Fitting a nanobody to the loops of GrlR

How can a binder cover greasy side chains without stranding the polar groups beside them? That is the problem posed by this site on GrlR, a type III secretion system (T3SS) negative regulator from Propionispora. The site is mostly loops, where leucines and phenylalanines mingle with asparagines, charged residues and backbone groups that need hydrogen-bond partners.

Target sequence: MSKSIWSFQFRTKNLSFGAGTAVLDGDQLIGGDASFYHVGKLSFENDAITGSVCVNKHGTGPSFFGAIHSYTLSLTGHRKEDQMTLSGYMVENPLLKITMELTKILDLE

Starting nanobody: EVQLVESGGGVVQPGGSLRLSCVASRIIGSIDLMAWYRQTPGNQRDWLATINSKGDTAYADSVKGRFTVSRDNAKNTVYLQMNSLRPEDTALYYCRDLDYLYWGQGTLVTVSS

Backbone model:
Amino acid sequence: MSKSIWSFQFRTKNLSFGAGTAVLDGDQLIGGDASFYHVGKLSFENDAITGSVCVNKHGTGPSFFGAIHSYTLSLTGHRKEDQMTLSGYMVENPLLKITMELTKILDLE
Amino acid sequence: EVQLVESGGGVVQPGGSLRLSCVASRIIGSIDLMAWYRQTPGNQRDWLATINSKGDTAYADSVKGRFTVSRDNAKNTVYLQMNSLRPEDTALYYCRDLDYLYWGQGTLVTVSS
């Protein structure tokens, strides 16, 4: 089972929000920043990715999307070399489109 | 900077209807996503409905079938039509810009017999 550390950034159309680090351990993505942590599962079919990421507040800062302290992202995308680009939507508010970009920092043993 | 001003709140009996308005001013560029939320005392703001500039909509299950969001892009205005109101709909109602995350100041709706 390979493990790797990635940097990530969340974006909407007009705003970058949430940036930090995550560990990819097999199909499990776990990471966070000063205000939120996330736990997700990514399925890989060659370079295609599908995933579900639950995001939860842990910090004292404001919630990005109102009173939502926990939300789920339904994401699809692809990987190329040390990059993963995932896009999709918040399940609780499906018109809100979100992109998650990840860049590998290092492989773990 | 975007300013959002809600209006149309008031007191209504159960089963009644109200239409809320949210006017956006001081717009830099176009706003695509607008949403309605509500808040009861001691609770967090709950999402109710979202509408994009093309008129696509999404609703929370608690209001689906009773509330309708619509917009008039020429007037920079979003509406929330609330039908079949219940006492549990009593709340402070907010509009929000989801492109830049600005809030309005809210308009109070009271549903009481």

Numbering runs sequentially along each chain, without an antibody scheme. Every structure and outcome here is a model's prediction, and none comes from a laboratory measurement. Each design makes changes to the current lead, initially the starting nanobody, and is compared with it.

1. Q: After N52K/L98F, is the binder predicted to bind more or less avidly? A: Far less avidly, it seems. In the lead, Asn52 in CDR2 grazes target Leu95, and Leu98 in CDR3 grazes target Asn93 and Leu96. With the changes, the model cannot place the binder reliably. The larger side chains may crowd this loop, though either could be responsible.

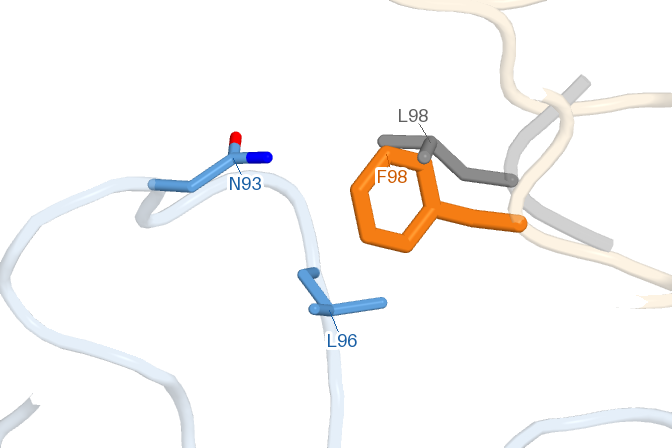
L98F is shown near target Asn93 and Leu96, with the old side chain gray, the new one orange and target residues blue, as in all close-ups. Only one of the repeated predictions is pictured each time, with dashes for its possible hydrogen bonds; the text counts only contacts that most of the models share.

2. Q: Is D32Q/D99M something I'd regret ordering, binding-wise? A: Probably; predicted binding gets much worse. Asp32 in CDR1 sits at the edge of target Lys13, while Asp99 in CDR3 hydrogen-bonds to target Asn14. No dependable complex emerges for the variant. Removing both negative charges near a lysine may hurt, and methionine is a poor substitute in a hydrogen bond.

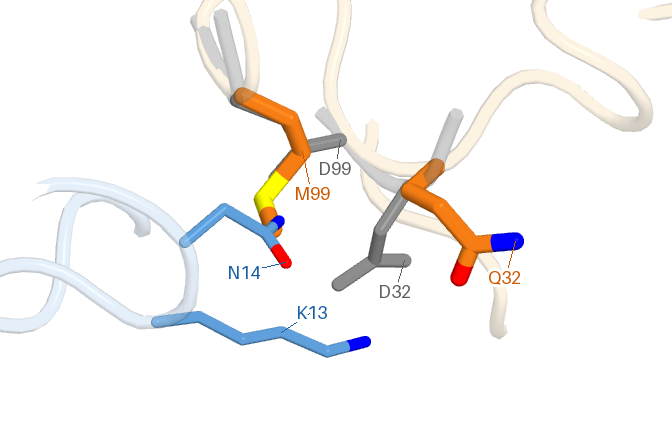
D32Q/D99M is laid onto the earlier design's pose beside target Lys13 and Asn14.

3. Q: Weaker or stronger: the binder with L33M/R96S? A: Weaker, by prediction. Leu33 in CDR1 rests against target Leu95 and Leu96. Arg96 in CDR3 hydrogen-bonds to the backbone of target Phe64 and leans on Phe65. The variant's placement is uncertain. Serine is probably too short to reach that backbone, but its effect cannot be separated from methionine's.

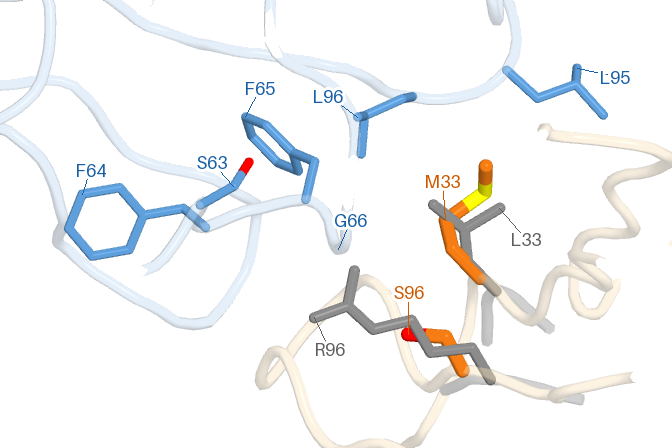
L33M/R96S is shown with target Ser63 to Gly66, Leu95 and Leu96.

4. Q: What is the predicted consequence of A58Y/Y100D for target engagement? A: Much stronger engagement, and this becomes the current lead. Ala58 in CDR2 meets only target Leu95, whereas tyrosine spreads across Asn93, Pro94 and Leu95. In CDR3, Asp100 keeps the old tyrosine's contact with target Asn14 and adds a hydrogen bond. Binder Asp99 gives up its own bond to Asn14, instead making a backbone hydrogen bond to target Thr12 and touching Lys13, which now forms a salt bridge with binder Asp32. Broader coverage and better polar pairing may both contribute.

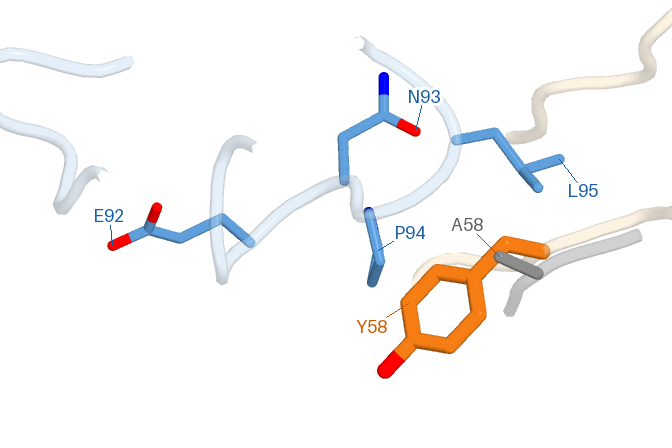
A58Y is shown against target Glu92, Asn93, Pro94 and Leu95.

5. Q: Which word fits the L98I variant's predicted binding: stronger or weaker? A: Weaker, by a wide margin. Isoleucine keeps leucine's faint contacts with target Asn93 and Leu96 but loses those with Thr12 and Phe65. The Asp32 salt bridge disappears, and binder Tyr37 and Asp56 leave target Gly66 and Leu95, respectively. Branching nearer the backbone may shift CDR3 in this setting, although such light local contacts hardly explain the drop.

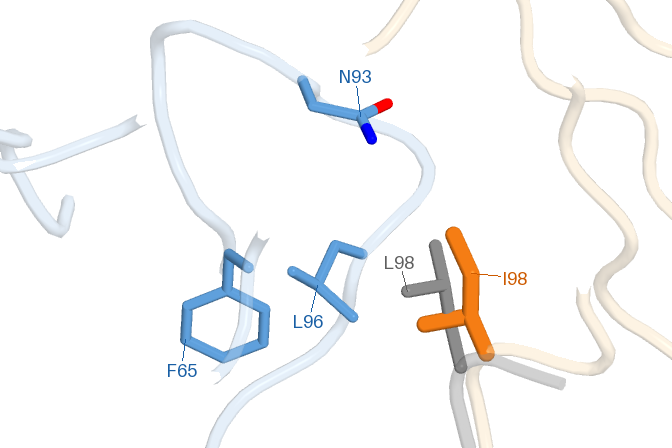
L98I is shown near target Phe65, Asn93 and Leu96.

6. Q: After L98I/L101G, how well is this binder expected to bind? A: Better than before, so both changes enter the current lead. Leu101 in CDR3 lies against target Thr12, Leu15, Phe17 and Phe65; glycine only skims Leu15 and Phe64. Ile98 now settles against target Leu96, and binder Asp99 trades contact with target Asn14 for closer contact with Thr12. Glycine is all that differs from design 5, so it may give the loop room or flexibility to seat isoleucine. The salt bridge is absent here too, making its loss an unlikely sole cause of that earlier drop.

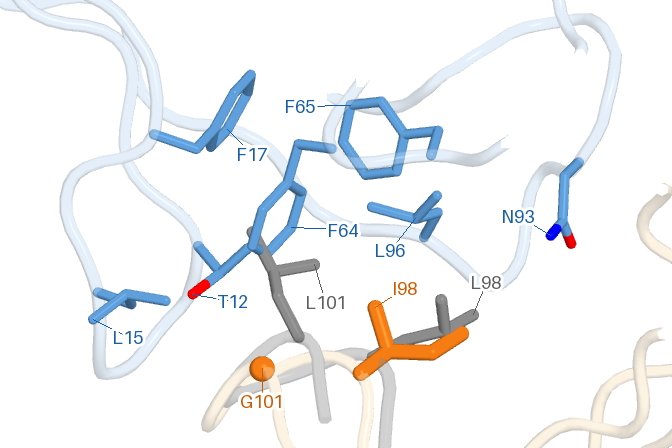
L98I/L101G is shown with target Thr12, Leu15, Phe17, Phe64, Phe65, Asn93 and Leu96.

7. Q: After D99N, does the binder bind more or less avidly in the model? A: Apparently neither, and the lead keeps Asp99. Asparagine preserves the backbone hydrogen bond to target Thr12 and the contact with Lys13. The Asp32 salt bridge returns, while binder Leu33 and Tyr37 loosen from target Leu96 and Phe65, respectively. A negative charge at 99 seems dispensable here.

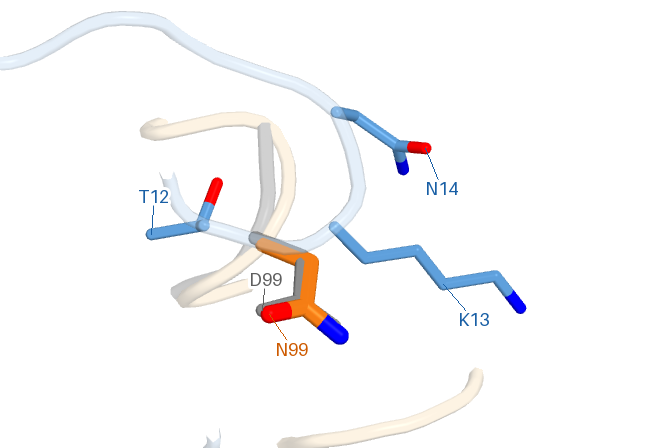
D99N is shown beside target Thr12, Lys13 and Asn14.

8. Q: Would I regret ordering Y58M/D100V? A: Probably; modelled binding is far worse. Methionine covers target Asn93, Pro94 and Leu95, as tyrosine does. Valine still touches target Asn14 but cannot make aspartate's side-chain hydrogen bond. That loss is a plausible cause, though a flexible methionine may also fit less well than a flat ring.

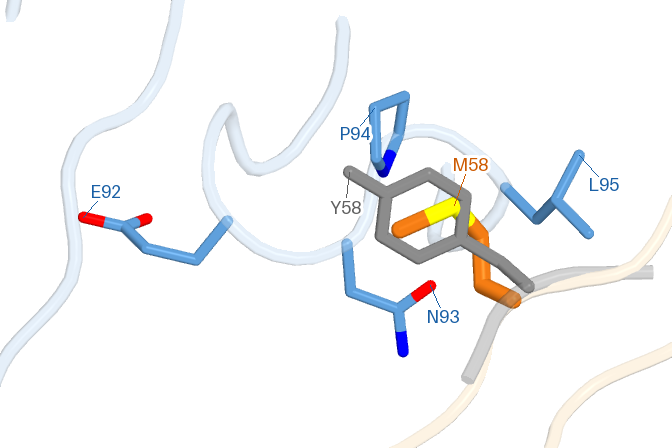
Y58M is shown against target Glu92, Asn93, Pro94 and Leu95.

9. Q: Weaker or stronger: the binder with Y58A/D100G? A: Predicted to be much weaker. Alanine retains only target Leu95 from tyrosine's footprint. Glycine loses the hydrogen bond to target Asn14 and merely brushes Leu15, while binder Asp99 lets go of target Thr12. Thinning the interface in both places probably accounts for the decline.

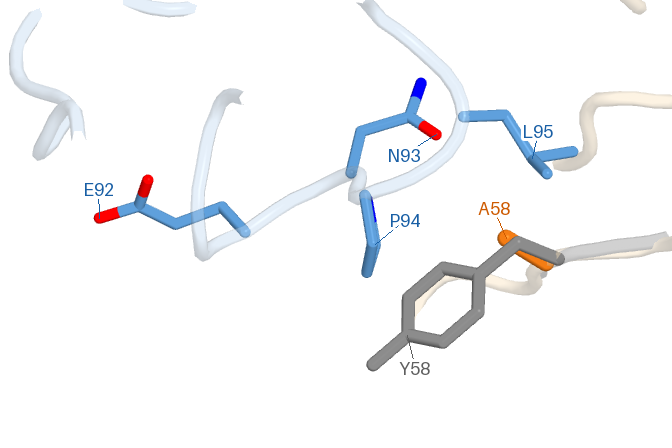
Y58A is shown with target Glu92, Asn93, Pro94 and Leu95.

10. Q: What should N52L/T57I do to target engagement? A: The prediction is far weaker engagement. Asn52 and Thr57, both in CDR2, lie at the fringe of target Leu95. Greasier replacements might seem suited to a leucine, yet the model finds no convincing arrangement. The old contacts do not explain this; the polar side chains may help shape CDR2.

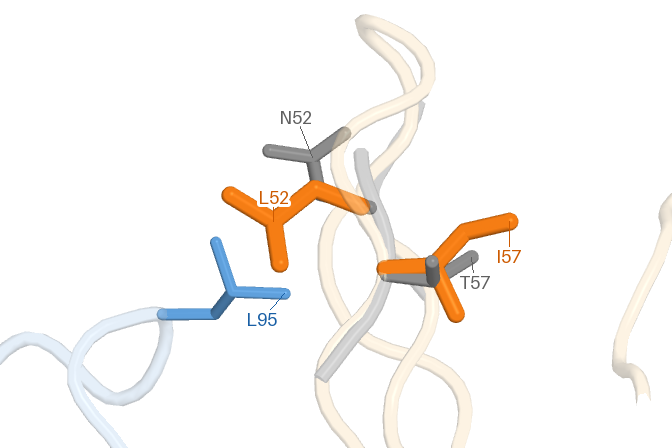
N52L/T57I is laid onto the earlier design's pose near target Leu95.

11. Q: Is stronger or weaker the word for L33G/T50F binding? A: Weaker, and greatly so in the model. Leu33 contacts target Leu95 and Leu96, while Thr50 in CDR2 hydrogen-bonds to target Asn93 and nestles against Leu95. The variant has no trustworthy docking position. Glycine removes a hydrophobic surface, and phenylalanine replaces a hydrogen-bonding hydroxyl with bulk; either could disrupt the fit.

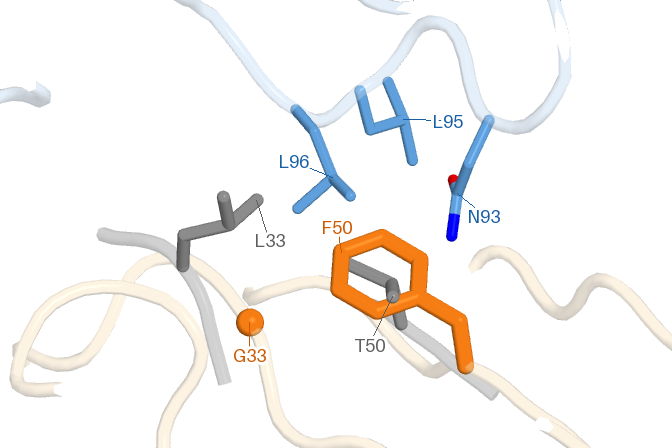
L33G/T50F is shown with target Asn93, Leu95 and Leu96.

12. Q: After Y58S/D100K, how well should this binder bind? A: Far less well, the prediction says. Serine reaches target Leu95 but loses tyrosine's hold on Asn93 and Pro94. Lysine abandons target Asn14 and just grazes Leu15, and binder Asp99 again leaves target Thr12. Lysine's length and positive charge may suit this spot near target Lys13 poorly, but the smaller residue at 58 could matter as much.

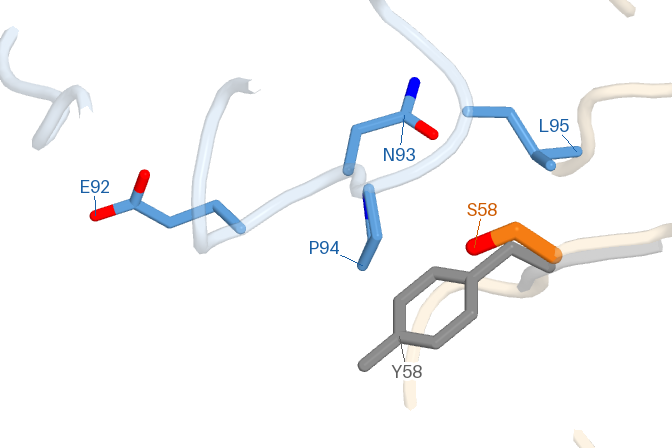
Y58S is shown with target Glu92, Asn93, Pro94 and Leu95.

13. Q: After L33V, is binding expected to be more or less avid? A: More avid, it seems, and this becomes the current lead. Valine touches target Leu95 and Leu96 more lightly than leucine does, so added contact is not the explanation. A compact hydrophobic side chain may let its neighbours settle more comfortably.

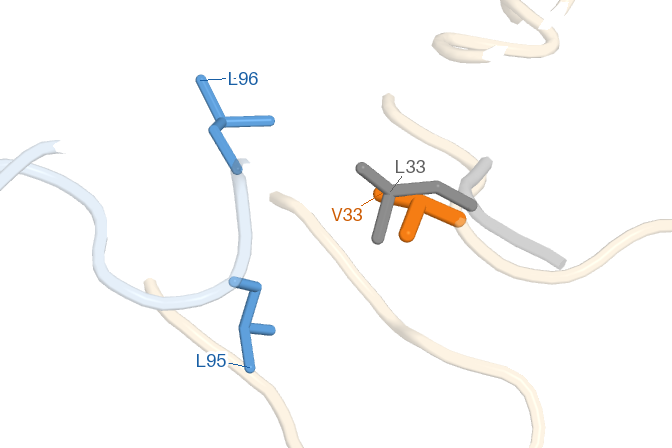
L33V is shown beside target Leu95 and Leu96.

14. Q: Is R96K an order I'd regret? A: Not really; predicted binding is about unchanged, and the lead keeps arginine. Both side chains lie along target Phe64 and hydrogen-bond to its backbone. A long, positively charged donor appears sufficient, whichever supplies it.

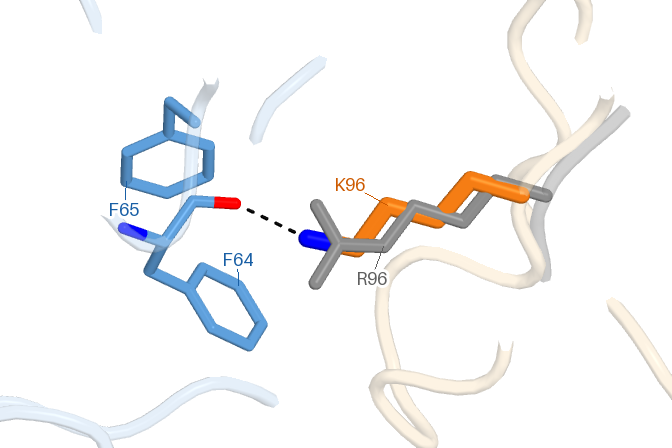
R96K is shown with target Phe64 and Phe65.

15. Q: Weaker or stronger: the binder with D100T? A: Weaker, as computed. Threonine loses aspartate's hydrogen bond to target Asn14 and only skirts Asn14 and Leu15. New hydrogen bonds, from binder Gln44 to the target Ser63 backbone and between the backbones of binder Asp99 and target Asn14, do not compensate. This isolated change supports a role for Asp100 itself, probably through its carboxylate.

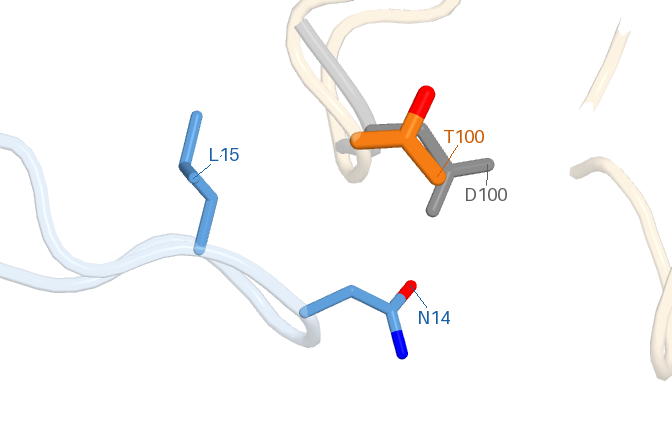
D100T is shown near target Asn14 and Leu15.

16. Q: What does R96P predict for target engagement? A: Much weaker engagement. Arginine bonds to the target Phe64 backbone, whereas with proline the model cannot settle on a complex. Proline offers no hydrogen-bond donor and may also distort the base of CDR3.

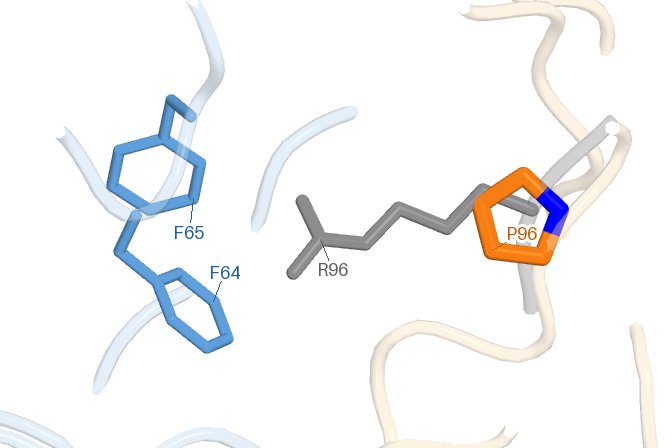
R96P is shown with target Phe64 and Phe65.

The best overall is design 13, carrying L33V/A58Y/L98I/Y100D/L101G. Its interface is confidently modelled, and it is predicted to bind far better than the starting nanobody.

Final sequence: EVQLVESGGGVVQPGGSLRLSCVASRIIGSIDVMAWYRQTPGNQRDWLATINSKGDTYYADSVKGRFTVSRDNAKNTVYLQMNSLRPEDTALYYCRDIDDGYWGQGTLVTVSS

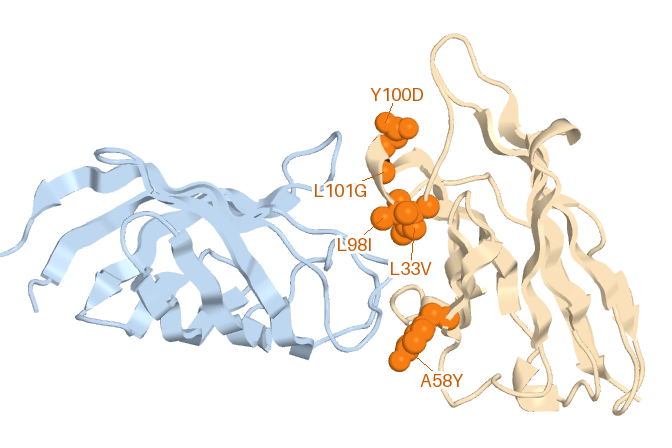
The final complex shows the target in pale blue, the binder in pale orange and side chains differing from the start as orange spheres.

What, then, does this target want? Around its Asn93 to Leu96 loop, the predictions favor binder Thr50 as a hydrogen-bond partner, a broad Tyr58 and a compact Val33, though Tyr58 is never tested alone. Ile98 is favored with Gly101 and disfavored with Leu101.

At the target's Thr12 to Asn14 loop, they favor binder Asp100 bonding to Asn14, with aspartate or asparagine at 99. The target's Phe64 backbone calls for a long donor, arginine or lysine, at binder position 96. Framework residues Tyr37 and Arg45 add hydrogen bonds to the backbone of target Phe65 and Ala67, respectively, but their importance is untested.

The predictions argue against proline at 96 and against giving up Asp100. Paired changes also advise caution with bulk at 50 or 52 and with shrinking residue 58. Above all, they favor preserving well-placed hydrogen bonds and leaving room for the loops to fit, even at the cost of some hydrophobic contact.